# Redesigning a nanobody against CbpM

The target is the chaperone-modulator protein CbpM from *Marinobacter nitratireducens*, possibly a single domain of it. The site spans a helical face and neighboring strands and loops, mixing hydrophobic and charged side chains.

Target sequence: MLTVEDSGVLYTLREVCERGGCHAELVIKMVSYGIVEPAPGAGGEEGQQWAFDLPSLLRIQKAIRLQRDLNINLPGLAMSLDLLDEMDTMRREISCLRQRLAQFSSGAGEE

Starting nanobody sequence: DVQLQASGGGSVQAGGSLRLSCVASQNLPSNTVLGWYRQVPGSQRERVALILKGGTIYAGSVEGRFTISRDNAKNSIYLQMNNLKPEDSAVYYCRALNGRDYWGQGTQVTVSS

The two are predicted to dock like this:
């Protein structure tokens, strides 16, 4: 299911740090490892300040919890988050295939 | 390994301008976070400005006076510093973050009243 971005809420670096309970340096490093990307994504207009949407804030909070719980370095954290993203993608595909299979089996059974 | 060479520092009177340059020894990926930090002896290094793909962050004390920019063709970043104040006097360091953390050697900026 394609998610619709919640377009009304953007957070500054300061606000992300306040809500995440972390220092700006950690968020900056996460950006440098590609864990999150400031909105509206790369290539913003001149003078545009870094901003983070709600999914990015939630991902930063998840990253902080994982780093704390696993006591891993930033490269390991970035890899872990990439793997979790891949797993979520696979779960969605499996769910979609199961739904199609159920629809096909229901339709095929009437023949 | 990336080496960063900062230059453009010097002495200037309050109200003046300087332009700092930082040249990387090799191409930096477009997703590299680039920036300028400064340090006064006895104090912690302070973030001045960052740039990633045109998006920027500035310290509140320099907003509206300093402008960071990137020239990918020259593997360079710049810090245009206008309306300089004595409190802007520091050693300015450029930084590149692309998974690895690289720092320049610094360039001295001195602003006299």
């Amino acid at each position: 299911m394609l998610t619709v971005e919640d377009s009304g809420v953007l957070y500054t670096l300061r606000e992300v740090c306040e809500r995440g309970g972390c220092h700006a340096e950690l968020v900056i490093k996460m950006v440098s490892y590609g864990i999150v990307e400031p909105a509206p994504g790369a290539g913003g207009e001149e003078g545009q300040q870094w901003a983070f949407d709600l999914p990015s804030l939630l991902r930063i909070q998840k990253a902080i919890r994982l780093q704390r719980d696993l006591n891993i370095n930033l490269p390991g954290l970035a890899m872990s988050l990439d793997l979790l993203d891949e797993m979520d993608t696979m779960r969605r595909e499996i769910s979609c295939l199961r739904q199609r299979l159920a629809q096909f089996s229901s339709g095929a059974g009437e023949e | 390994d990336v080496q960063l060479q900062a230059s453009g520092g010097g002495s200037v009177q309050a109200g003046g301008s300087l332009r700092l340059s930082c040249v990387a020894s090799q191409n930096l990926p477009s997703n590299t976070v680039l920036g300028w930090y400064r340090q006064v002896p006895g104090s912690q290094r302070e973030r001045v400005a960052l740039i990633l793909k045109g998006g920027t962050i500035y310290a509140g004390s320099v907003e509206g006076r300093f402008t960071i920019s990137r020239d990918n063709a020259k593997n360079s970043i710049y810090l245009q510093m206008n309306n300089l104040k004595p409190e802007d006097s520091a050693v300015y360091y450029c930084r590149a973050l692309n998974g690895r953390d690289y720092w320049g050697q610094g360039t001295q900026v001195t602003v006299s009243s």

Residues are numbered sequentially along each chain, not by an antibody scheme. All structures and outcomes here are computed, with no measured affinities behind them.

Initially, the binder's CDR2 lies against target W50, while CDR3 meets the helix carrying E25, K29, S32 and Y33. Each candidate is made from, and compared with, the template: the best design so far. Changes always refer to binder residues.

## T56→I

T56, in CDR2, pairs its backbone with those of target Q48 and W50. Isoleucine is predicted to destabilize the complex and is not kept. I56 only grazes target residues G47 to W50, and the loss of backbone pairing probably explains the cost.

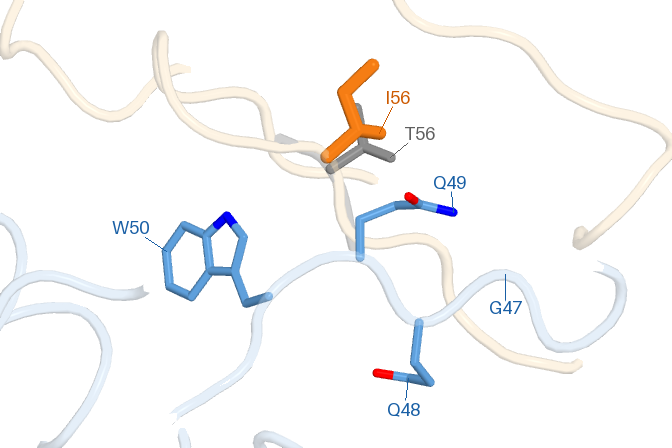
T56→I beside target G47, Q48, Q49 and W50, with the old side chain gray, the new one orange and target residues blue. Each close-up shows one of several predicted models, with close polar atoms joined by dashes; the text counts only contacts that most of the models share.

## I57→T

Next along CDR2, I57 rests on target L13 and W50. With threonine, predicted affinity is higher, and this candidate becomes the template. T57 retains only W50, and framework R47 leaves target I28, but binder G54 gains a backbone hydrogen bond with target G47. The smaller side chain may let the loop settle better.

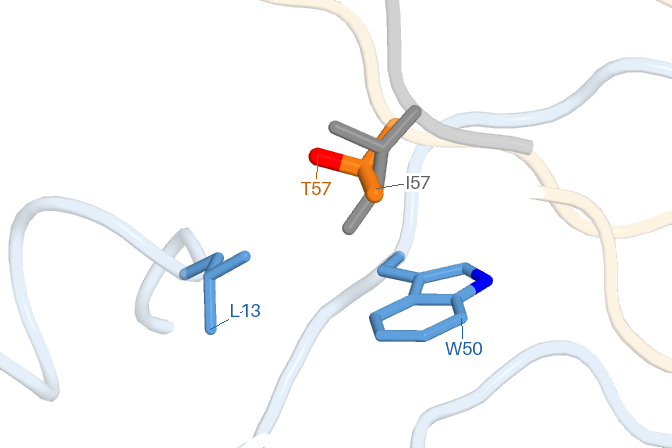
I57→T with target L13 and W50.

## T57→D + G99→R

T57 touches target W50, and G99 in CDR3 makes a backbone hydrogen bond to target Y33. The pair is predicted to be neutral, so the template stands. D57 contacts target L13 and W50, while R99 lies against Y33. Both positions appear to tolerate a charge.

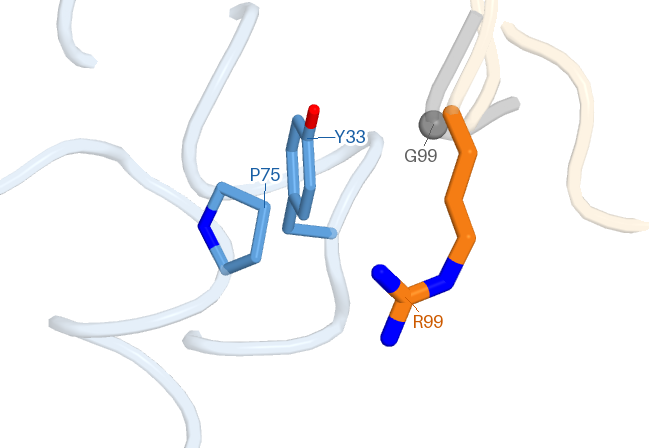
G99→R with target Y33 and P75.

## T57→P

Proline replaces the threonine resting on target W50. This is predicted to be strongly deleterious and is dropped. P57 has no stable contact, the binder shifts, and its salt bridge to target E37 and backbone bonds to G47 and Q48 disappear. Proline's ring and missing amide hydrogen probably distort CDR2.

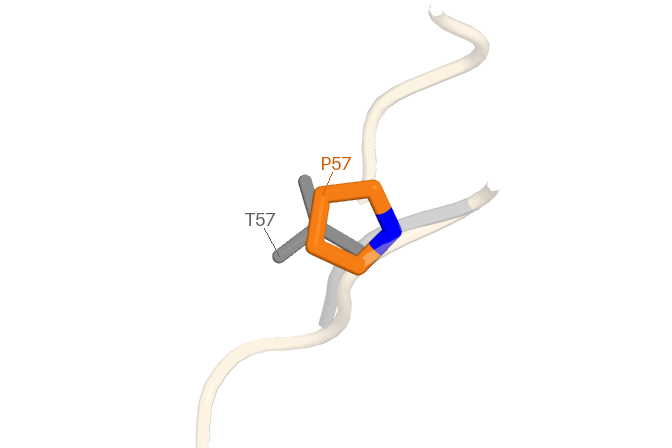
T57→P, with the old binder superimposed on the new pose.

## G99→R

Now G99, hydrogen-bonded to target Y33, changes alone. Predicted affinity is essentially unchanged, and glycine stays. R99 trades the hydrogen bond for packing on the tyrosine, apparently an even exchange.

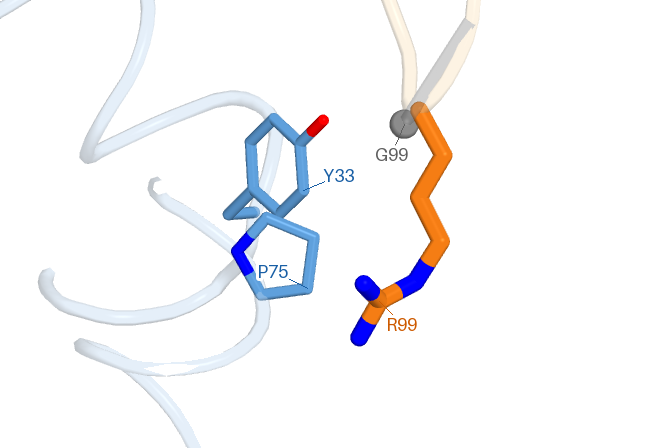
G99→R alone, with target Y33 and P75.

## L97→A

In the template, L97 of CDR3 sits against target I28, K29 and S32. Alanine is predicted to destabilize the complex severely and is rejected. No reliable binding pose emerges, suggesting that a methyl group cannot replace leucine's cover of the helix.

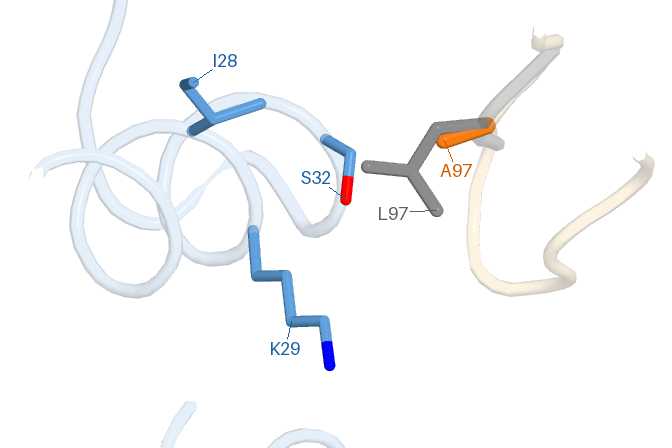
L97→A placed on the template's pose, with target I28, K29 and S32.

## G54→R

G54, in CDR2, shares a backbone hydrogen bond with target G47. Predicted affinity is far lower with arginine, so glycine remains. The candidate cannot be placed with confidence. A side chain here may crowd the target or disfavor a bend that glycine makes easily.

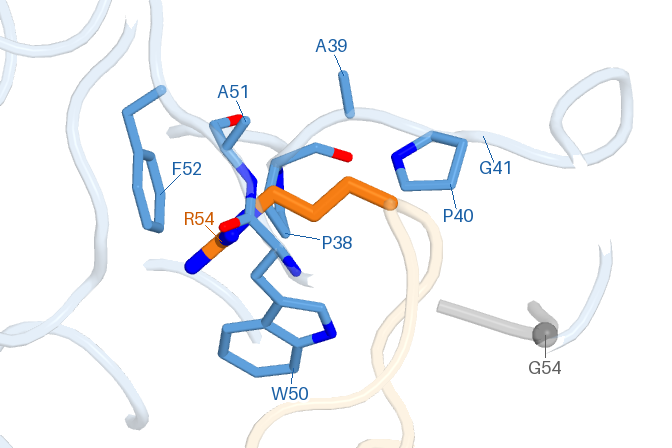
G54→R placed on the template's pose, near target P38 to G41 and W50 to F52.

## G54→S + T57→A

These changes replace the glycine bonded to target G47 and the threonine touching target W50. Together they are predicted to be highly deleterious, and neither is kept. The binding pose is uncertain, and this candidate cannot separate the two effects.

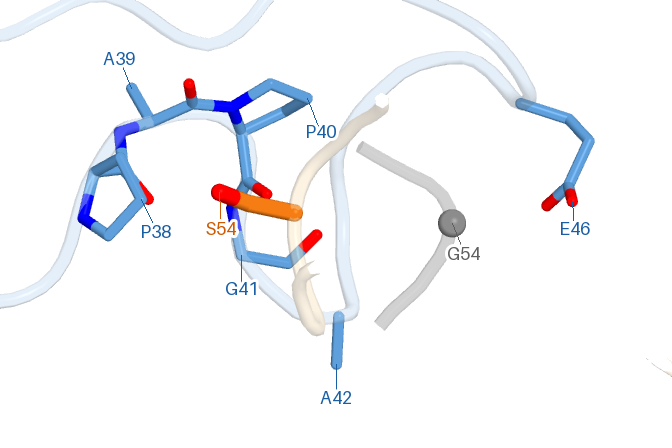
G54→S placed on the template's pose, near target P38 to A42 and E46.

## L52→F + T56→L

L52, in CDR2, contacts target P38 and W50. T56 hydrogen-bonds to the backbone of target G47 and pairs with Q48 and W50. The combination is predicted to stabilize the complex, and both changes enter the template.

F52 additionally reaches target V31 and E37, while binder K53 now packs against E37. L56 lies on target G47 and preserves the backbone pairing. The aromatic ring plausibly fills its patch better, and leucine, branching farther from the backbone, may fit where isoleucine did not. Neither change can be credited alone.

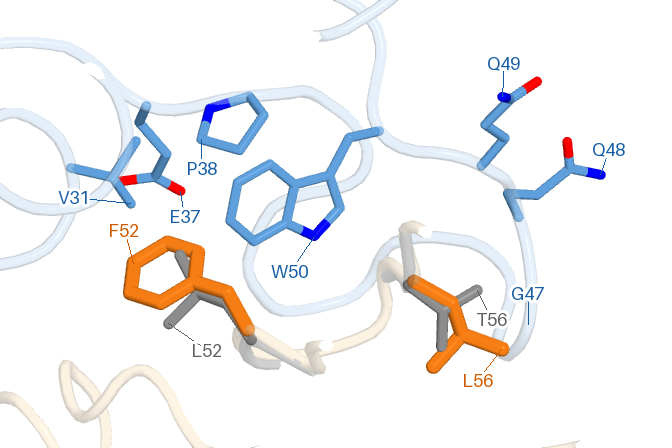
L52→F + T56→L with target V31, E37, P38 and G47 to W50.

## F52→W

F52 covers target V31, E37, P38 and W50. Tryptophan gives much lower predicted affinity and is discarded. It touches the same residues, but binder K53 stops packing on target E37 and G54 loses its bond to target G47. The larger ring may push its neighbors out of place.

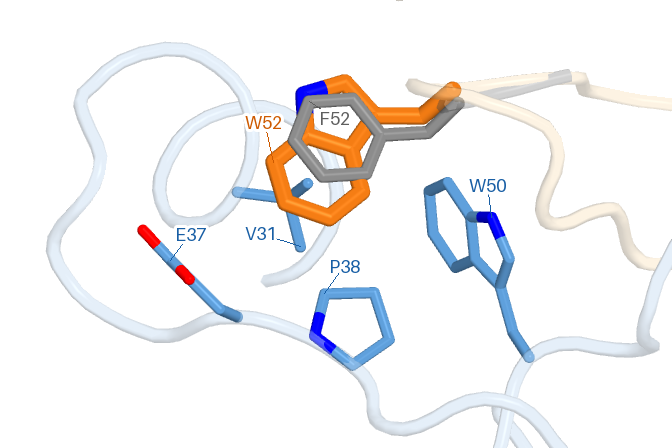
F52→W with target V31, E37, P38 and W50.

## F52→G + L97→Q

F52 occupies the patch beside target W50, and L97 covers target I28, K29 and S32. Replacing both is predicted to destabilize the complex greatly, so the template is retained. No dependable pose is found. Removing the ring and making position 97 polar could each weaken hydrophobic packing.

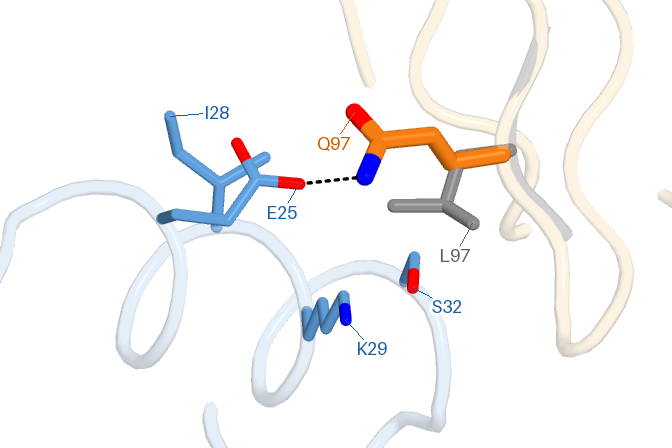
L97→Q with target E25, I28, K29 and S32.

## G55→N + R95→K

G55, in CDR2, makes a backbone hydrogen bond to target W50. R95, in CDR3, forms a salt bridge with target E25, near the like-charged K29. Predicted affinity falls sharply, and neither change is adopted.

Both bonds survive, N55 packs on target P38 and W50, and framework Y37 meets target E25. However, binder V33 and K53 lose packing on target V31 and E37, respectively. These mixed shifts do not clearly explain the drop.

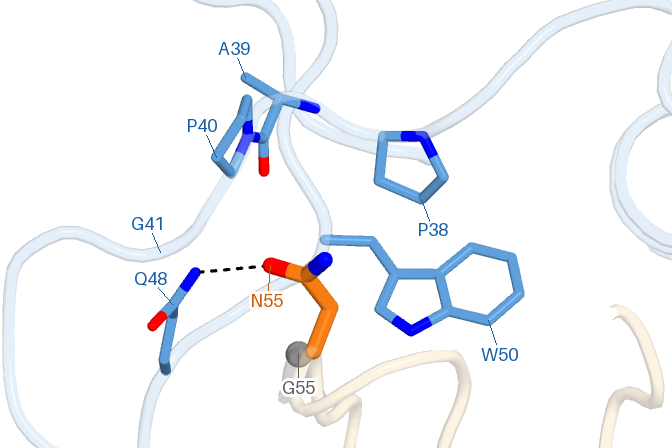
G55→N with target P38 to G41, Q48 and W50.

## G54→L + L97→I

G54 bonds to target G47, while L97 spans target I28, K29 and S32. This pair is predicted to be very deleterious and is set aside. L54 merely brushes target Q48, and I97 keeps only S32. A new hydrogen bond from binder N31 to the backbone of target S32 apparently cannot compensate. Either change could be responsible.

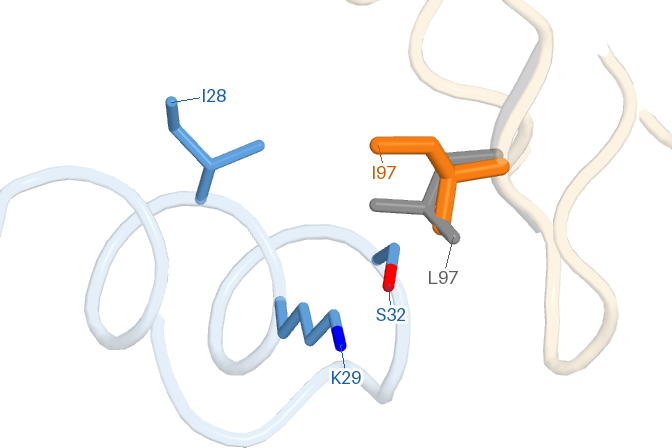
L97→I with target I28, K29 and S32.

## F52→L + L97→F

Position 52 gives up its ring on target V31, E37, P38 and W50, while phenylalanine replaces the leucine on target I28, K29 and S32. Predicted affinity is far lower, and the template holds. No trustworthy pose results. Since earlier templates bound in the models with L52, suspicion falls on F97, though it is not tested alone.

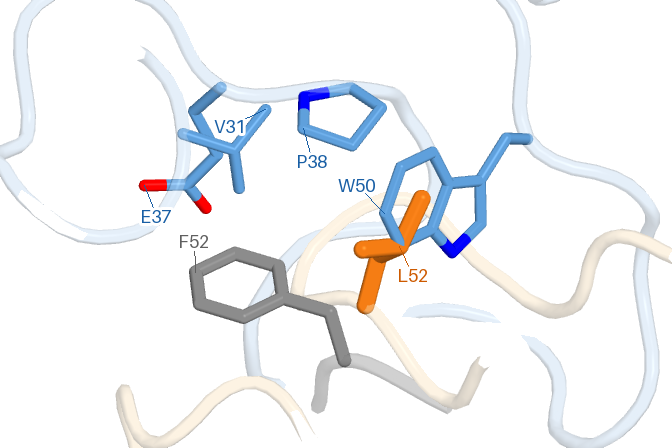
F52→L placed on the template's pose, with target V31, E37, P38 and W50.

## G54→S

Serine alone replaces the glycine bonded to target G47. It is predicted to destabilize the complex heavily and is not kept. S54 hardly reaches target Q48, the binder moves, and L56 and L97 lose target G47 and I28, respectively. Even a small side chain seems to disturb this loop.

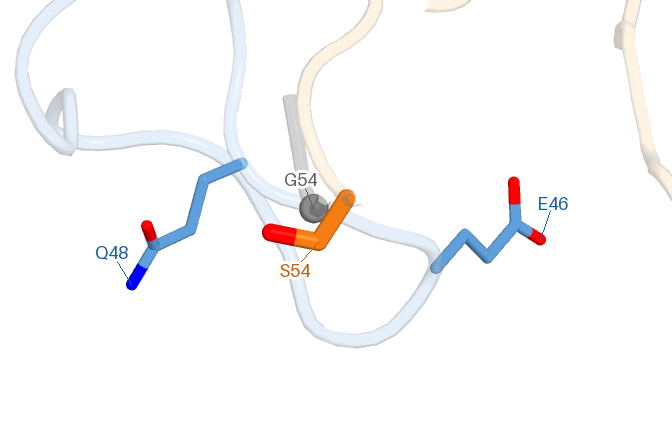
G54→S with target E46 and Q48.

## G55→L

G55 contributes a backbone hydrogen bond to target W50. Leucine is predicted to be beneficial and joins the template. L55 keeps that bond and packs on target P38, A39, P40 and Q48, while binder L56 gains target E46. Covering this largely nonpolar surface probably suits leucine better than asparagine, although the latter was tested only alongside R95→K.

Binder G54 loses its bond to target G47 here, so glycine's value probably lies more in its size or flexibility than in that bond.

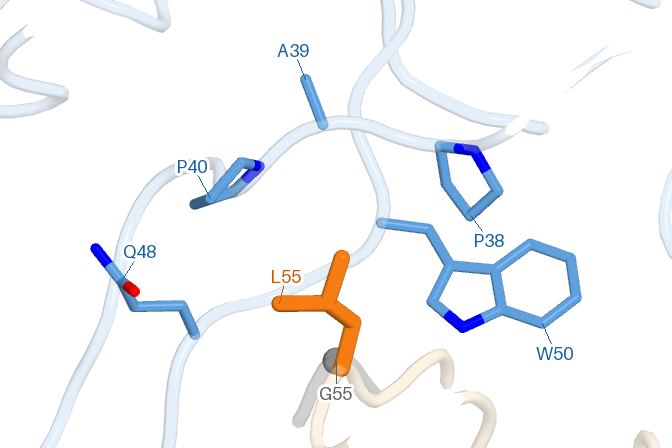
G55→L with target P38, A39, P40, Q48 and W50.

## The resulting design

The best design carries L52→F + G55→L + T56→L + I57→T, all in CDR2. Its modelled interface is confident, and its predicted affinity is far higher than at the start.

Final sequence: DVQLQASGGGSVQAGGSLRLSCVASQNLPSNTVLGWYRQVPGSQRERVALIFKGLLTYAGSVEGRFTISRDNAKNSIYLQMNNLKPEDSAVYYCRALNGRDYWGQGTQVTVSS

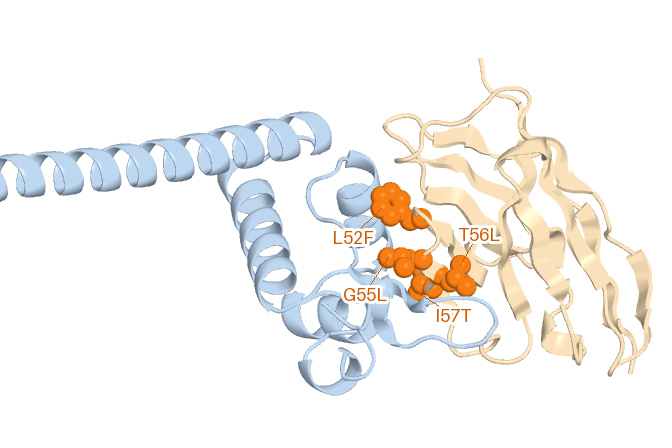
The final complex, with the target pale blue, the binder pale orange and the changed side chains as orange spheres.

## What CbpM wants from a binder

The predictions favor a CDR2 that pairs its backbone with target Q48 and W50 and surrounds W50 with well-fitted side chains. In the binder, that means phenylalanine at 52 with leucine at 56, leucine at 55 over target P38 to P40, and threonine at 57. Position 54 favors glycine, since every candidate replacing it has much lower predicted affinity.

On the target helix, the models favor leucine at binder position 97, while 99 accepts glycine or arginine. Salt bridges from binder K53 to target E37 and from binder R95 to target E25 persist in the final model, though neither is tested in isolation.

The predictions argue against tryptophan at 52, any side chain at 54, isoleucine at 56, proline at 57 and alanine at 97.